# Designing a minibinder for a probable nicotinate-nucleotide adenylyltransferase

The target is a probable nicotinate-nucleotide adenylyltransferase from Chloroflexota.

Target sequence: MDNGVKIGLLGGTFDPIHLGHMYLAKQAKNILGLEKVLFIPAGDPWMKNDKILSAPKHRLKMTHLALQNNRDFHVDDLEITRKGTSYTIDTIIELKDRFDPGTDFYLIMGEDAVNQINFWKDPNKIMTMVKLVVMRRFQEKSLALEIDKNIEFIWIKNSEMFREISSSKIRKKIKERKSVRKFVHRDVERYIRDKELYRNLDKKDD

Starting minibinder: QKIKFSSKFLRLAAPAEVLLEYAPDELSPEEKEVAEAVVAAAYGDTSEYLKLREKMSPEEIEEYVEKVIERFKGKFR

Co-folded model of the target and the binder:
């Protein structure tokens, strides 16, 4: 009897979480037979930048709201609560310590993350500990995907409906006072409005 | 006149593009200029690369970009 549990790991800033994230998690779960998907809001970035606009508490709350009706999707705040810079290798090590030794982990990412993996901390070790699940873009091939044939991937086909959804486009629409109803969970949209998030993209939201 | 690029050149262009997209503020103006020329050349626009070639050999350009890339290893996630 195969006692191995399959768990998906979906990292992201979730600033805000959107229906593209939900679609990816649902597709990965169904295609791979994952028992659950852990959504892991990003902790402190290694580089100082202004691309993360809402405080960790807001990103965590919005993620909880988006997942409230999905019994198999859970939020894990380990990166947000970690002291110092948060690295994916450390997240994976911590999660493997929490779960039974036979657990199979699937790291779920977008296609452009493959291009970045060479800049991650200990990327070869990460690839021995998890299976990489990549959502295929419908655009032209990237240079990295044509060159690095040593990285094994499980490919998930993207949806025409969800492929253009991004947090940055959502933030821009909110700044422009446009509706984002079609791109985020209803309760996430309400939370963004009630907390007045993303009203000024030159300023982080406390 | 077409330029044939080595596999090493193409392997350097991909991470250079990542740095331009995700860490542009961490690059000096010179580093950004060289990276942009290399990436454009990998996509078929060699005009800026050829300007660099007036001052640098192909090997010098590759070594320059390789050093920039190395500075960022382990620095993302």
């Amino acid at each position: 009897m195969d006692n191995g549990v399959k768990i998906g790991l979906l990292g992201g800033t979730f600033d805000p979480i959107h229906l593209g994230h939900m679609y990816l998690a649902k597709q990965a779960k169904n295609i791979l037979g994952l028992e659950k998907v852990l959504f892991i809001p990003a902790g402190d970035p290694w580089m100082k930048n202004d691309k993360i606009l809402s405080a960790p508490k807001h990103r965590l709350k919005m993620t909880h709201l988006a997942l409230q009706n999905n019994r198999d999707f859970h939020v894990d705040d380990l990166e947000i609560t970690r002291k110092g810079t948060s690295y994916t290798i450390d997240t994976i090590i911590e999660l493997k310590d929490r779960f039974d030794p036979g657990t199979d982990f699937y790291l779920i990412m977008g296609e452009d993350a493959v291009n970045q993996i060479n800049f991650w901390k200990d990327p070869n070790k990460i690839m021995t500990m998890v299976k990489l699940v990549v959502m295929r873009r419908f655009q032209e091939k990237s240079l990295a995907l044509e060159i690095d044939k040593n990285i094994e991937f499980i490919w998930i086909k993207n949806s025409e409906m969800f492929r253009e959804i991004s947090s940055s486009k959502i933030r821009k629409k909110i700044k422009e006072r446009k509706s984002v109803r079609k791109f985020v969970h209803r309760d996430v949209e309400r939370y963004i409005r009630d907390k007045e998030l993303y009203r000024n993209l030159d300023k982080k939201d406390d | 006149q077409k330029i044939k690029f080595s596999s090493k050149f193409l392997r350097l262009a991909a991470p250079a593009e990542v740095l331009l997209e995700y860490a542009p503020d961490e690059l000096s103006p010179e580093e950004k200029e060289v990276a942009e020329a290399v990436v454009a050349a990998a996509y078929g626009d060699t005009s800026e690369y050829l300007k660099l070639r007036e001052k640098m050999s192909p090997e010098e350009i590759e070594e320059y970009v390789e050093k920039v890339i190395e500075r960022f290893k382990g620095k993302f996630r």

Every structure and every effect on binding described here comes from computer prediction, not from measurement.

## The helices around the target's Phe119

The first mutant is I69L, in the binder's helix 4, where Ile69 rests against the target's Phe119. Predicted binding is essentially unchanged, and the starting design remains the parent sequence. Leu69 touches the same ring, so either aliphatic shape seems to serve. The binder's Arg77 also gains a salt bridge to the target's Glu79, with no evident benefit.

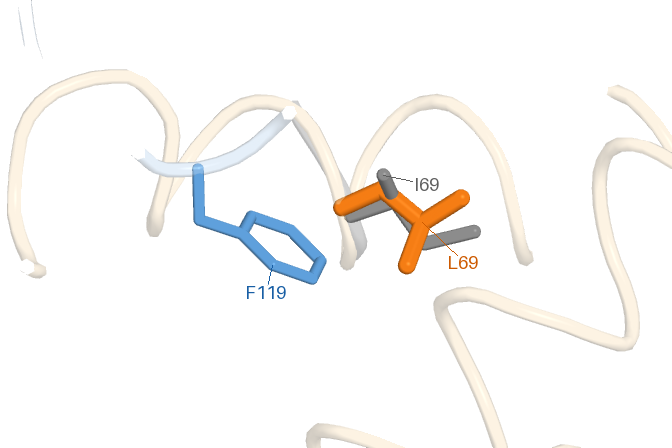
I69L beside the target's Phe119, with the old side chain in gray, the new one in orange and target residues in blue. Dashes in these pictures mark polar contacts in a single prediction; the description keeps to bonds found in a majority of the models.

Next comes R11I/P15Q/Y22T/K73L. The binder's Pro15 lies on the target's Phe119, while Tyr22 hydrogen-bonds to Asp112 and leans on Gln116. Lys73 grazes Asn118 and Phe119, and Arg11 has no lasting partner. Computed binding goes down, and the model cannot place the mutant reliably. Threonine may be too short to replace the tyrosine's hydrogen bond, though any of the four edits could contribute.

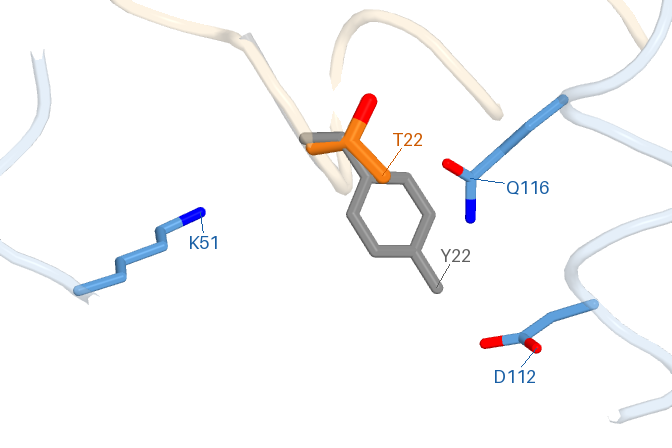
Y22T overlaid on the parent's pose, with the target's Lys51, Asp112 and Gln116.

P15L changes only the helix 1 proline that touches the target's Phe119. Predicted binding is stronger, and this becomes the parent sequence. Leu15 keeps the Phe119 contact and extends to Asn118. A longer nonpolar side chain probably covers more of this patch, and leucine also suits a helix better than proline does.

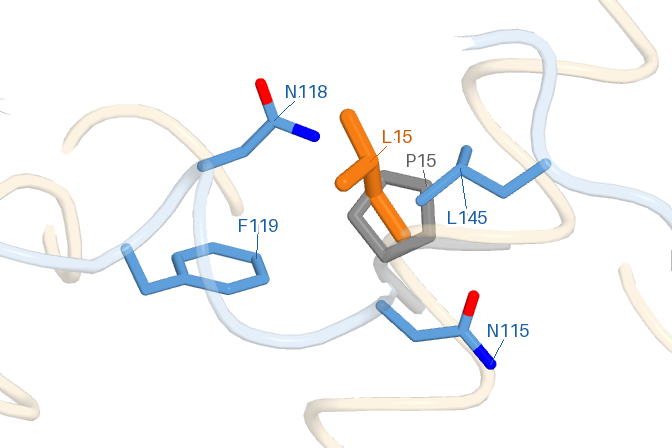
P15L with the target's Asn115, Asn118, Phe119 and Leu145.

In A14L/A23K/F72L, the binder gives up Ala14, which touches the target's Leu143, Ala23, which touches Met47, and Phe72, which meets both Met47 and Phe119. The mutant is far less likely to bind, by the model, and has no trustworthy pose. Three nonpolar contacts change together, so the loss cannot be pinned on one.

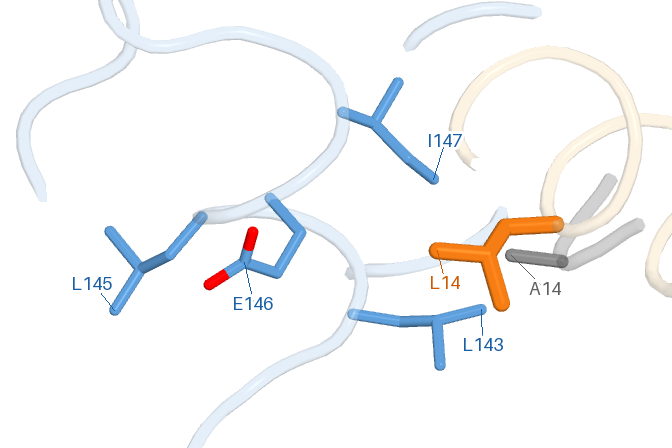
A14L near the target's Leu143, Leu145, Glu146 and Ile147.

## The binder's tail and the loop after helix 1

R77Y replaces the binder's C-terminal residue, which lies against the target's Trp120 and forms a backbone hydrogen bond with Lys121. The edit is predicted to diminish binding, leaving the binder's placement uncertain. Tyrosine has the same backbone groups, so the likely cause is the loss of arginine's charge or flexibility.

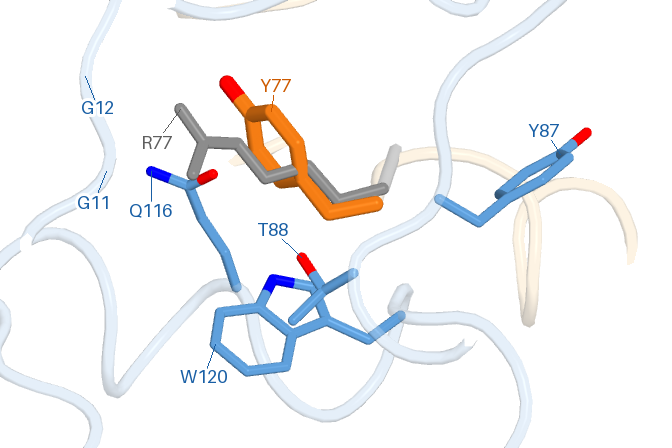
R77Y with target residues including Tyr87, Thr88, Gln116 and Trp120.

A23K, now on its own, alters the loop alanine that touches the target's Met47. Computed binding holds steady, and the edit is not kept. Lys23 finds no regular partner and the binder's Glu26 also leaves Met47, while Leu15 picks up the target's Ile147. These loop contacts look dispensable, and A23K alone does not account for the earlier triple mutant's drop.

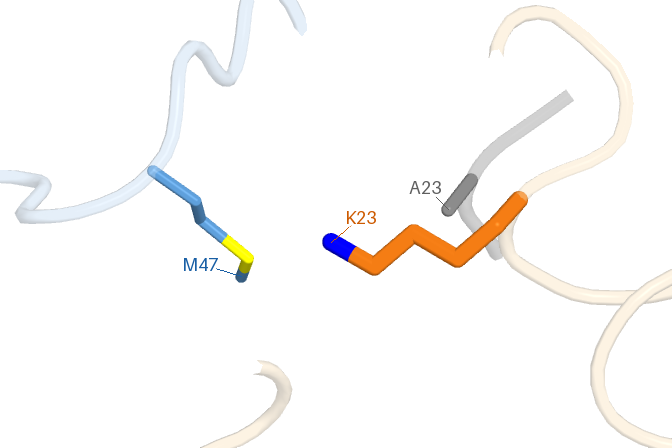
A23K beside the target's Met47.

Further along the loop, D25K reverses the charge of an aspartate that only brushes the target's Asn49. Predicted binding stays about level. Lys25 makes no persistent contact, which suggests that charge matters little here.

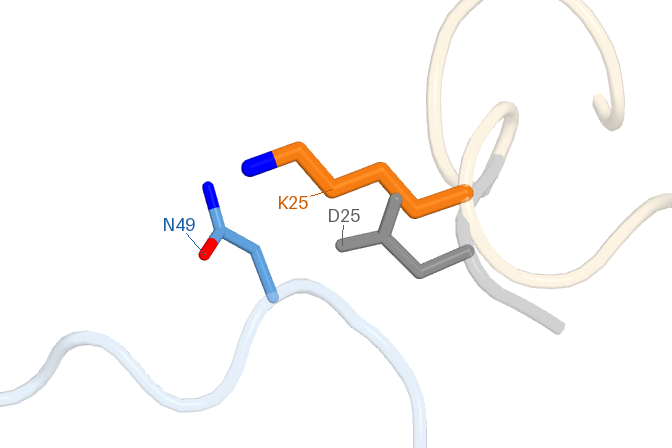
D25K beside the target's Asn49.

D25Y puts an aromatic ring in place of that same aspartate at the edge of the target's Asn49. The mutant is about as likely to bind as the parent, by the model. Tyr25 does not settle on the target either, so the position seems peripheral. Neither substitution is carried forward.

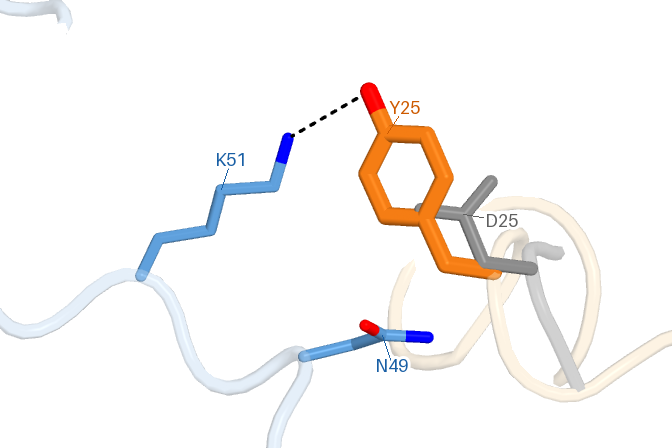
D25Y with the target's Asn49 and Lys51.

Back at the tail, R77F swaps out the arginine that contacts the target's Trp120 and Lys121. This mutant is expected to be a weaker binder, and its docking is uncertain. Phenylalanine fares like tyrosine, so the hydroxyl was probably not the trouble. The site appears to prefer a flexible, positive side chain to a ring, perhaps because the target's Glu79 is within reach.

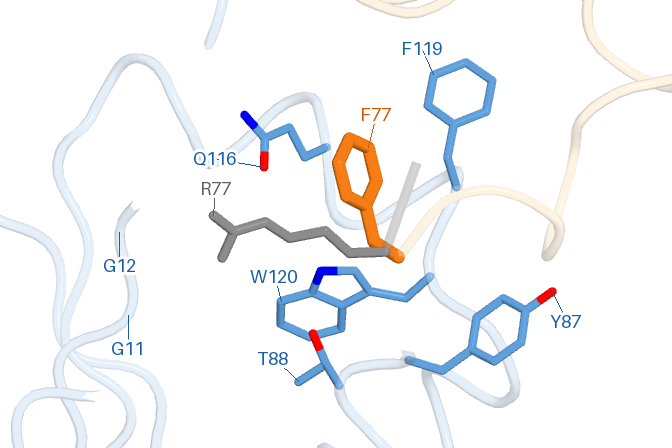
R77F with target residues including Tyr87, Gln116, Phe119 and Trp120.

## The central contacts near the target's Gln116

Y22E/F72M/G74M changes three interface residues. The binder's Tyr22 hydrogen-bonds to the target's Asp112 and Gln116, Phe72 sits against Met47 and Phe119, and Gly74 bonds to Phe119 backbone to backbone. Computed binding falls sharply, and no dependable pose emerges. Glutamate could be repelled by Asp112, and methionine may not adopt the glycine's backbone shape, but these effects are not separated.

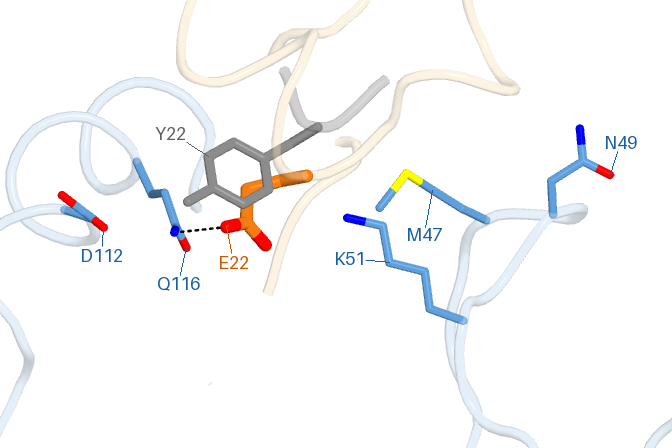
Y22E with the target's Met47, Asn49, Lys51, Asp112 and Gln116.

The next mutant is V18D/E26N/K73I. The binder's Val18 nestles among the target's Asn115, Gln116 and Phe119, Glu26 touches Met47, and Lys73 skims Asn118 and Phe119. Predicted binding is much weaker, with no clear placement on the target. Burying an aspartate against an aromatic ring is a plausible cost, although the other edits may share the blame.

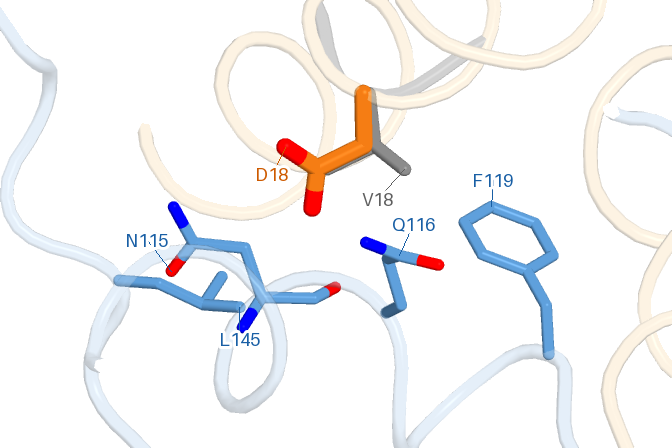
V18D superimposed on the parent's pose, with the target's Asn115, Gln116, Phe119 and Leu145.

## The flank around the target's Leu143

K2E/I3V/Y43R combines two N-terminal edits, at positions with no regular target contact, with one in helix 2. There the binder's Tyr43 lies along the target's Lys141, Ser142 and Leu143 and hydrogen-bonds to the Leu143 backbone. The combination is predicted to boost binding and becomes the parent sequence.

Arg43 still touches Leu143 but now bonds to the backbone of Lys141, while Glu2 and Val3 stay clear of the target. Elsewhere, the binder's Tyr22 loses its bond to Gln116 and Glu26 leaves Met47. Arginine is well suited to reaching exposed backbone carbonyls, which may explain the gain, though Y43R is not tested alone.

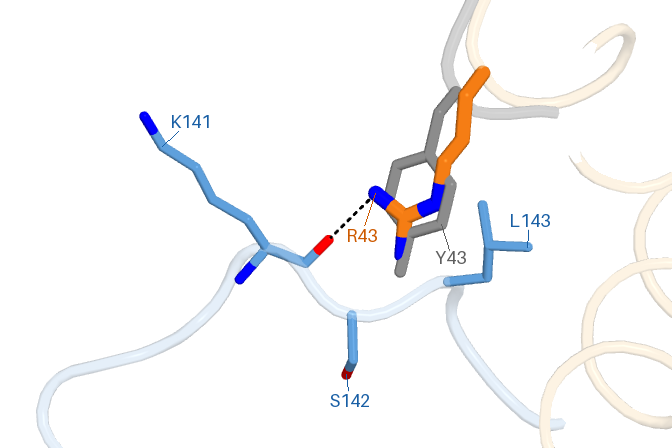
Y43R with the target's Lys141, Ser142 and Leu143.

D25K returns on this new parent, where Asp25 has no consistent contact. Computed binding barely moves, and the edit is set aside. Lys25 is likewise unengaged, and although the binder's Glu26 and Phe72 regain the target's Met47, those contacts seem to add little.

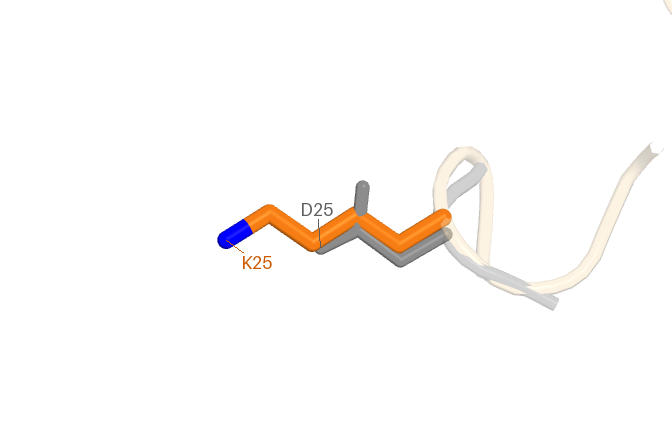
D25K, with no target residue near enough to be drawn.

A14L/D25K/I69L pairs that loop edit with changes to the binder's Ala14, which touches the target's Leu143 and Ala144, and Ile69, which touches Phe119. Predicted binding is weaker. Both leucines keep their predecessors' partners and Lys25 remains free. The binder's Glu17 loses Leu143, while Tyr22 recovers its bond to Gln116. Since D25K and I69L were each neutral earlier, Leu14 may fit awkwardly in this setting, but the contacts offer no clear explanation.

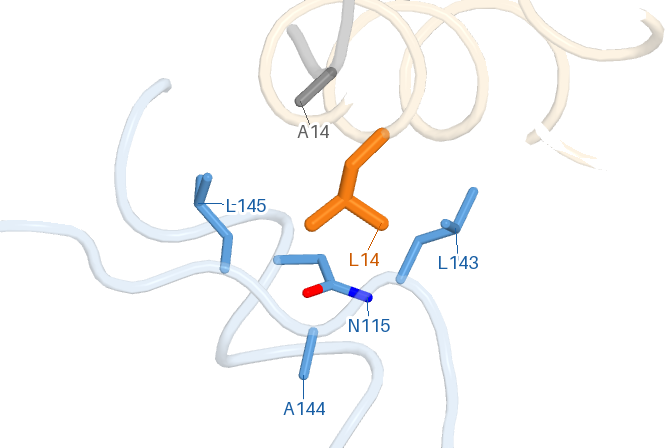
A14L with the target's Asn115, Leu143, Ala144 and Leu145.

R11Q/A42E/F76I involves the binder's Arg11, which has no fixed partner, and Ala42, which just reaches the target's Leu143. It also replaces Phe76, which contacts Met47, Gln116 and Phe119 and shares a backbone hydrogen bond with Phe119. The mutant is expected to be a far weaker binder, and the model finds no convincing pose. Losing such a well-connected ring is the likeliest cause, though a new charge beside Leu143 could also hurt.

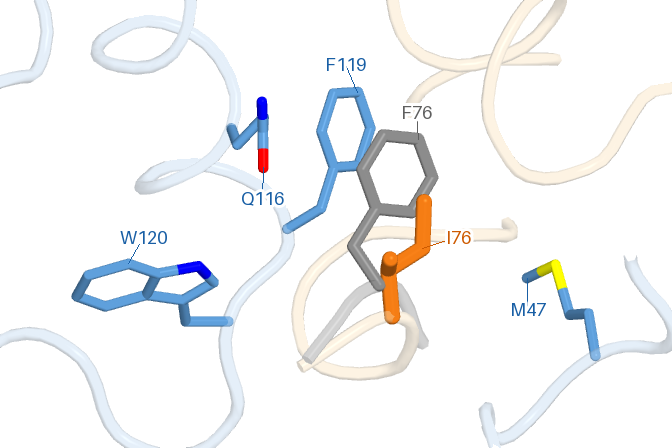
F76I with the target's Met47, Gln116, Phe119 and Trp120.

In L12K/A14L/E21K/E33K, only the binder's Ala14 has steady partners beforehand, the target's Leu143 and Ala144. Computed binding goes up, and all four edits enter the parent sequence.

This time Leu14 lies on the target's Glu146 and Ile147. The binder's Val18 trades Asn115 for Leu143, Tyr22 gains a hydrogen bond to Asn115, and Arg43 leaves Leu143. None of the new lysines holds a contact, but their charge may complement the target's acidic residues. In the starting design, the binder's Glu21 sat close to the like-charged Asp112. Given its earlier showings, Leu14 probably helps only in the right context, if at all.

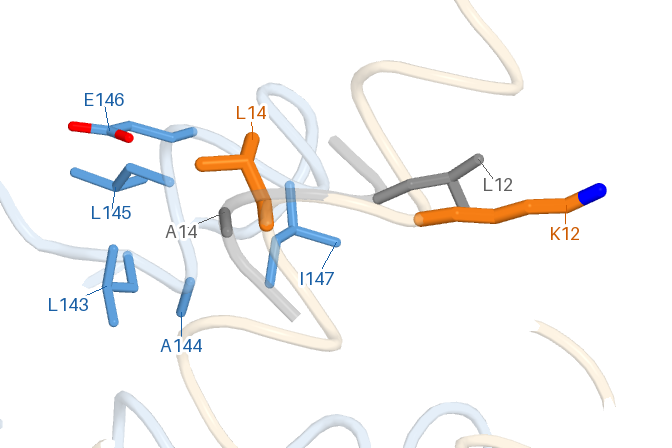
A14L and L12K, with the target's stretch from Leu143 to Ile147.

## Between the target's Phe119 and Met47

F72L, by itself, shrinks the helix 4 residue that touches the target's Met47 and Phe119. The mutant is more likely to bind, by the model, and takes over as the parent sequence. Leu72 retains only Phe119, and the neighboring Lys73 now rests on that ring too. The smaller side chain may let the start of the tail sit closer. The same edit was part of a triple mutant with much weaker predicted binding, so its value may depend on the surrounding sequence.

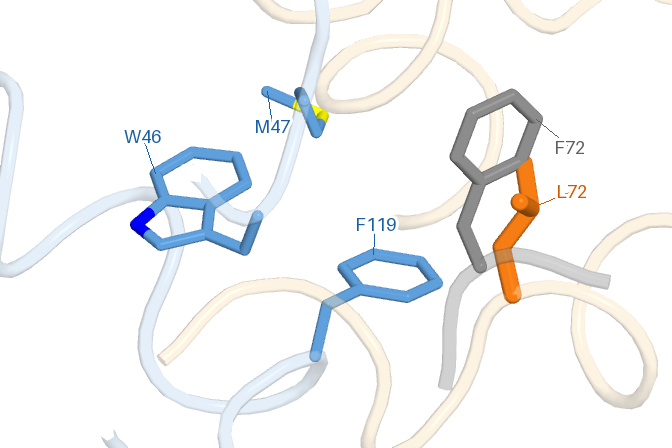
F72L with the target's Trp46, Met47 and Phe119.

V18I/D25A/E26L changes the binder's Val18, now surrounded by the target's Asn115, Gln116, Phe119 and Leu143. It also changes Asp25, which rests on Asn49, and Glu26, which grazes Met47 and Lys48. Predicted binding is much weaker, and the edits are dropped. Ile18 keeps all four partners, Ala25 loosens from Asn49, and Leu26 meets Lys48. Such modest shifts do not explain the drop, though crowding at position 18 or losing two acids near Lys48 could contribute.

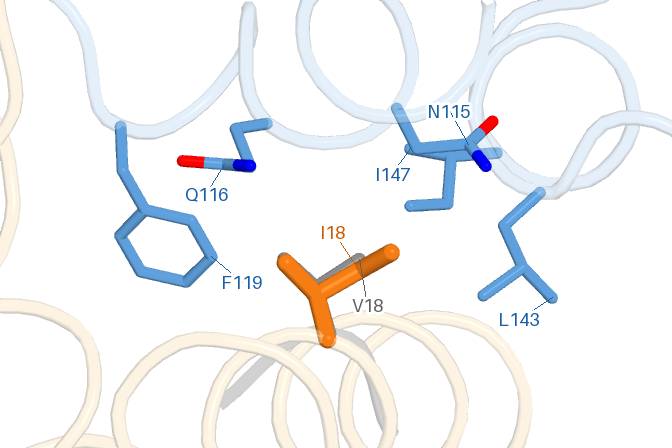
V18I with the target's Asn115, Gln116, Phe119, Leu143 and Ile147.

## What the target wants from a binder

The best design carries K2E/I3V/L12K/A14L/P15L/E21K/E33K/Y43R/F72L. It is expected to be a far stronger binder than the starting design, and its interface is modelled with confidence.

Best sequence: QEVKFSSKFLRKALLAEVLLKYAPDELSPEEKKVAEAVVAAARGDTSEYLKLREKMSPEEIEEYVEKVIERLKGKFR

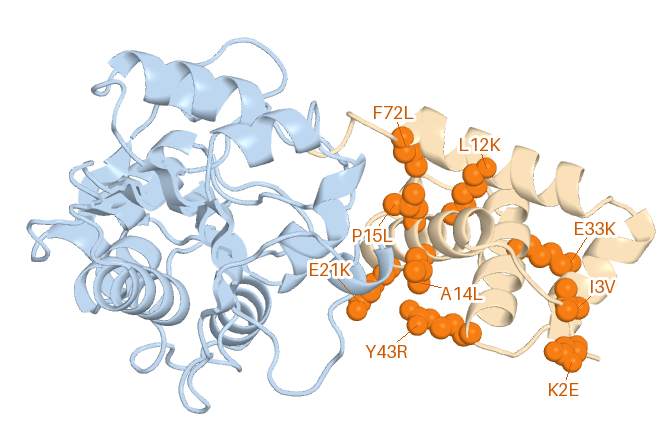
The whole complex, with the target in pale blue, the binder in pale orange and side chains that differ from the start as orange spheres.

Above all, the predictions favor a nonpolar cradle for the target's Phe119, built from the binder's Leu15, Val18, Leu19, Ile69, Leu72 and Phe76. Leucine at 15 and at 72 has the clearest support, since each improves predicted binding as a single edit. Position 69 accepts isoleucine or leucine.

They also favor a tail whose backbone hydrogen-bonds to the target, with binder residues 74 to 76 meeting Phe119 and residue 77 meeting Lys121. Arg77 lies on the target's Trp120 and forms a salt bridge with Glu79, and aromatic replacements are best avoided.

Around this core, the favored design has Tyr22 hydrogen-bonding to the target's Asp112 and Asn115, Arg43 pairing with Glu146, and Leu14 resting on Glu146 and Ile147. Added lysines on the binder's surface may help, although the evidence for these, Arg43 and Leu14 comes only from combined edits.

The predictions argue for keeping the binder's Val18, Tyr22, Gly74 and Phe76, and especially against placing acids at 18 or 22, with the caveat that none of these was changed alone. Loop positions 23 and 25 tolerate the single substitutions tried but show no computed gain from them.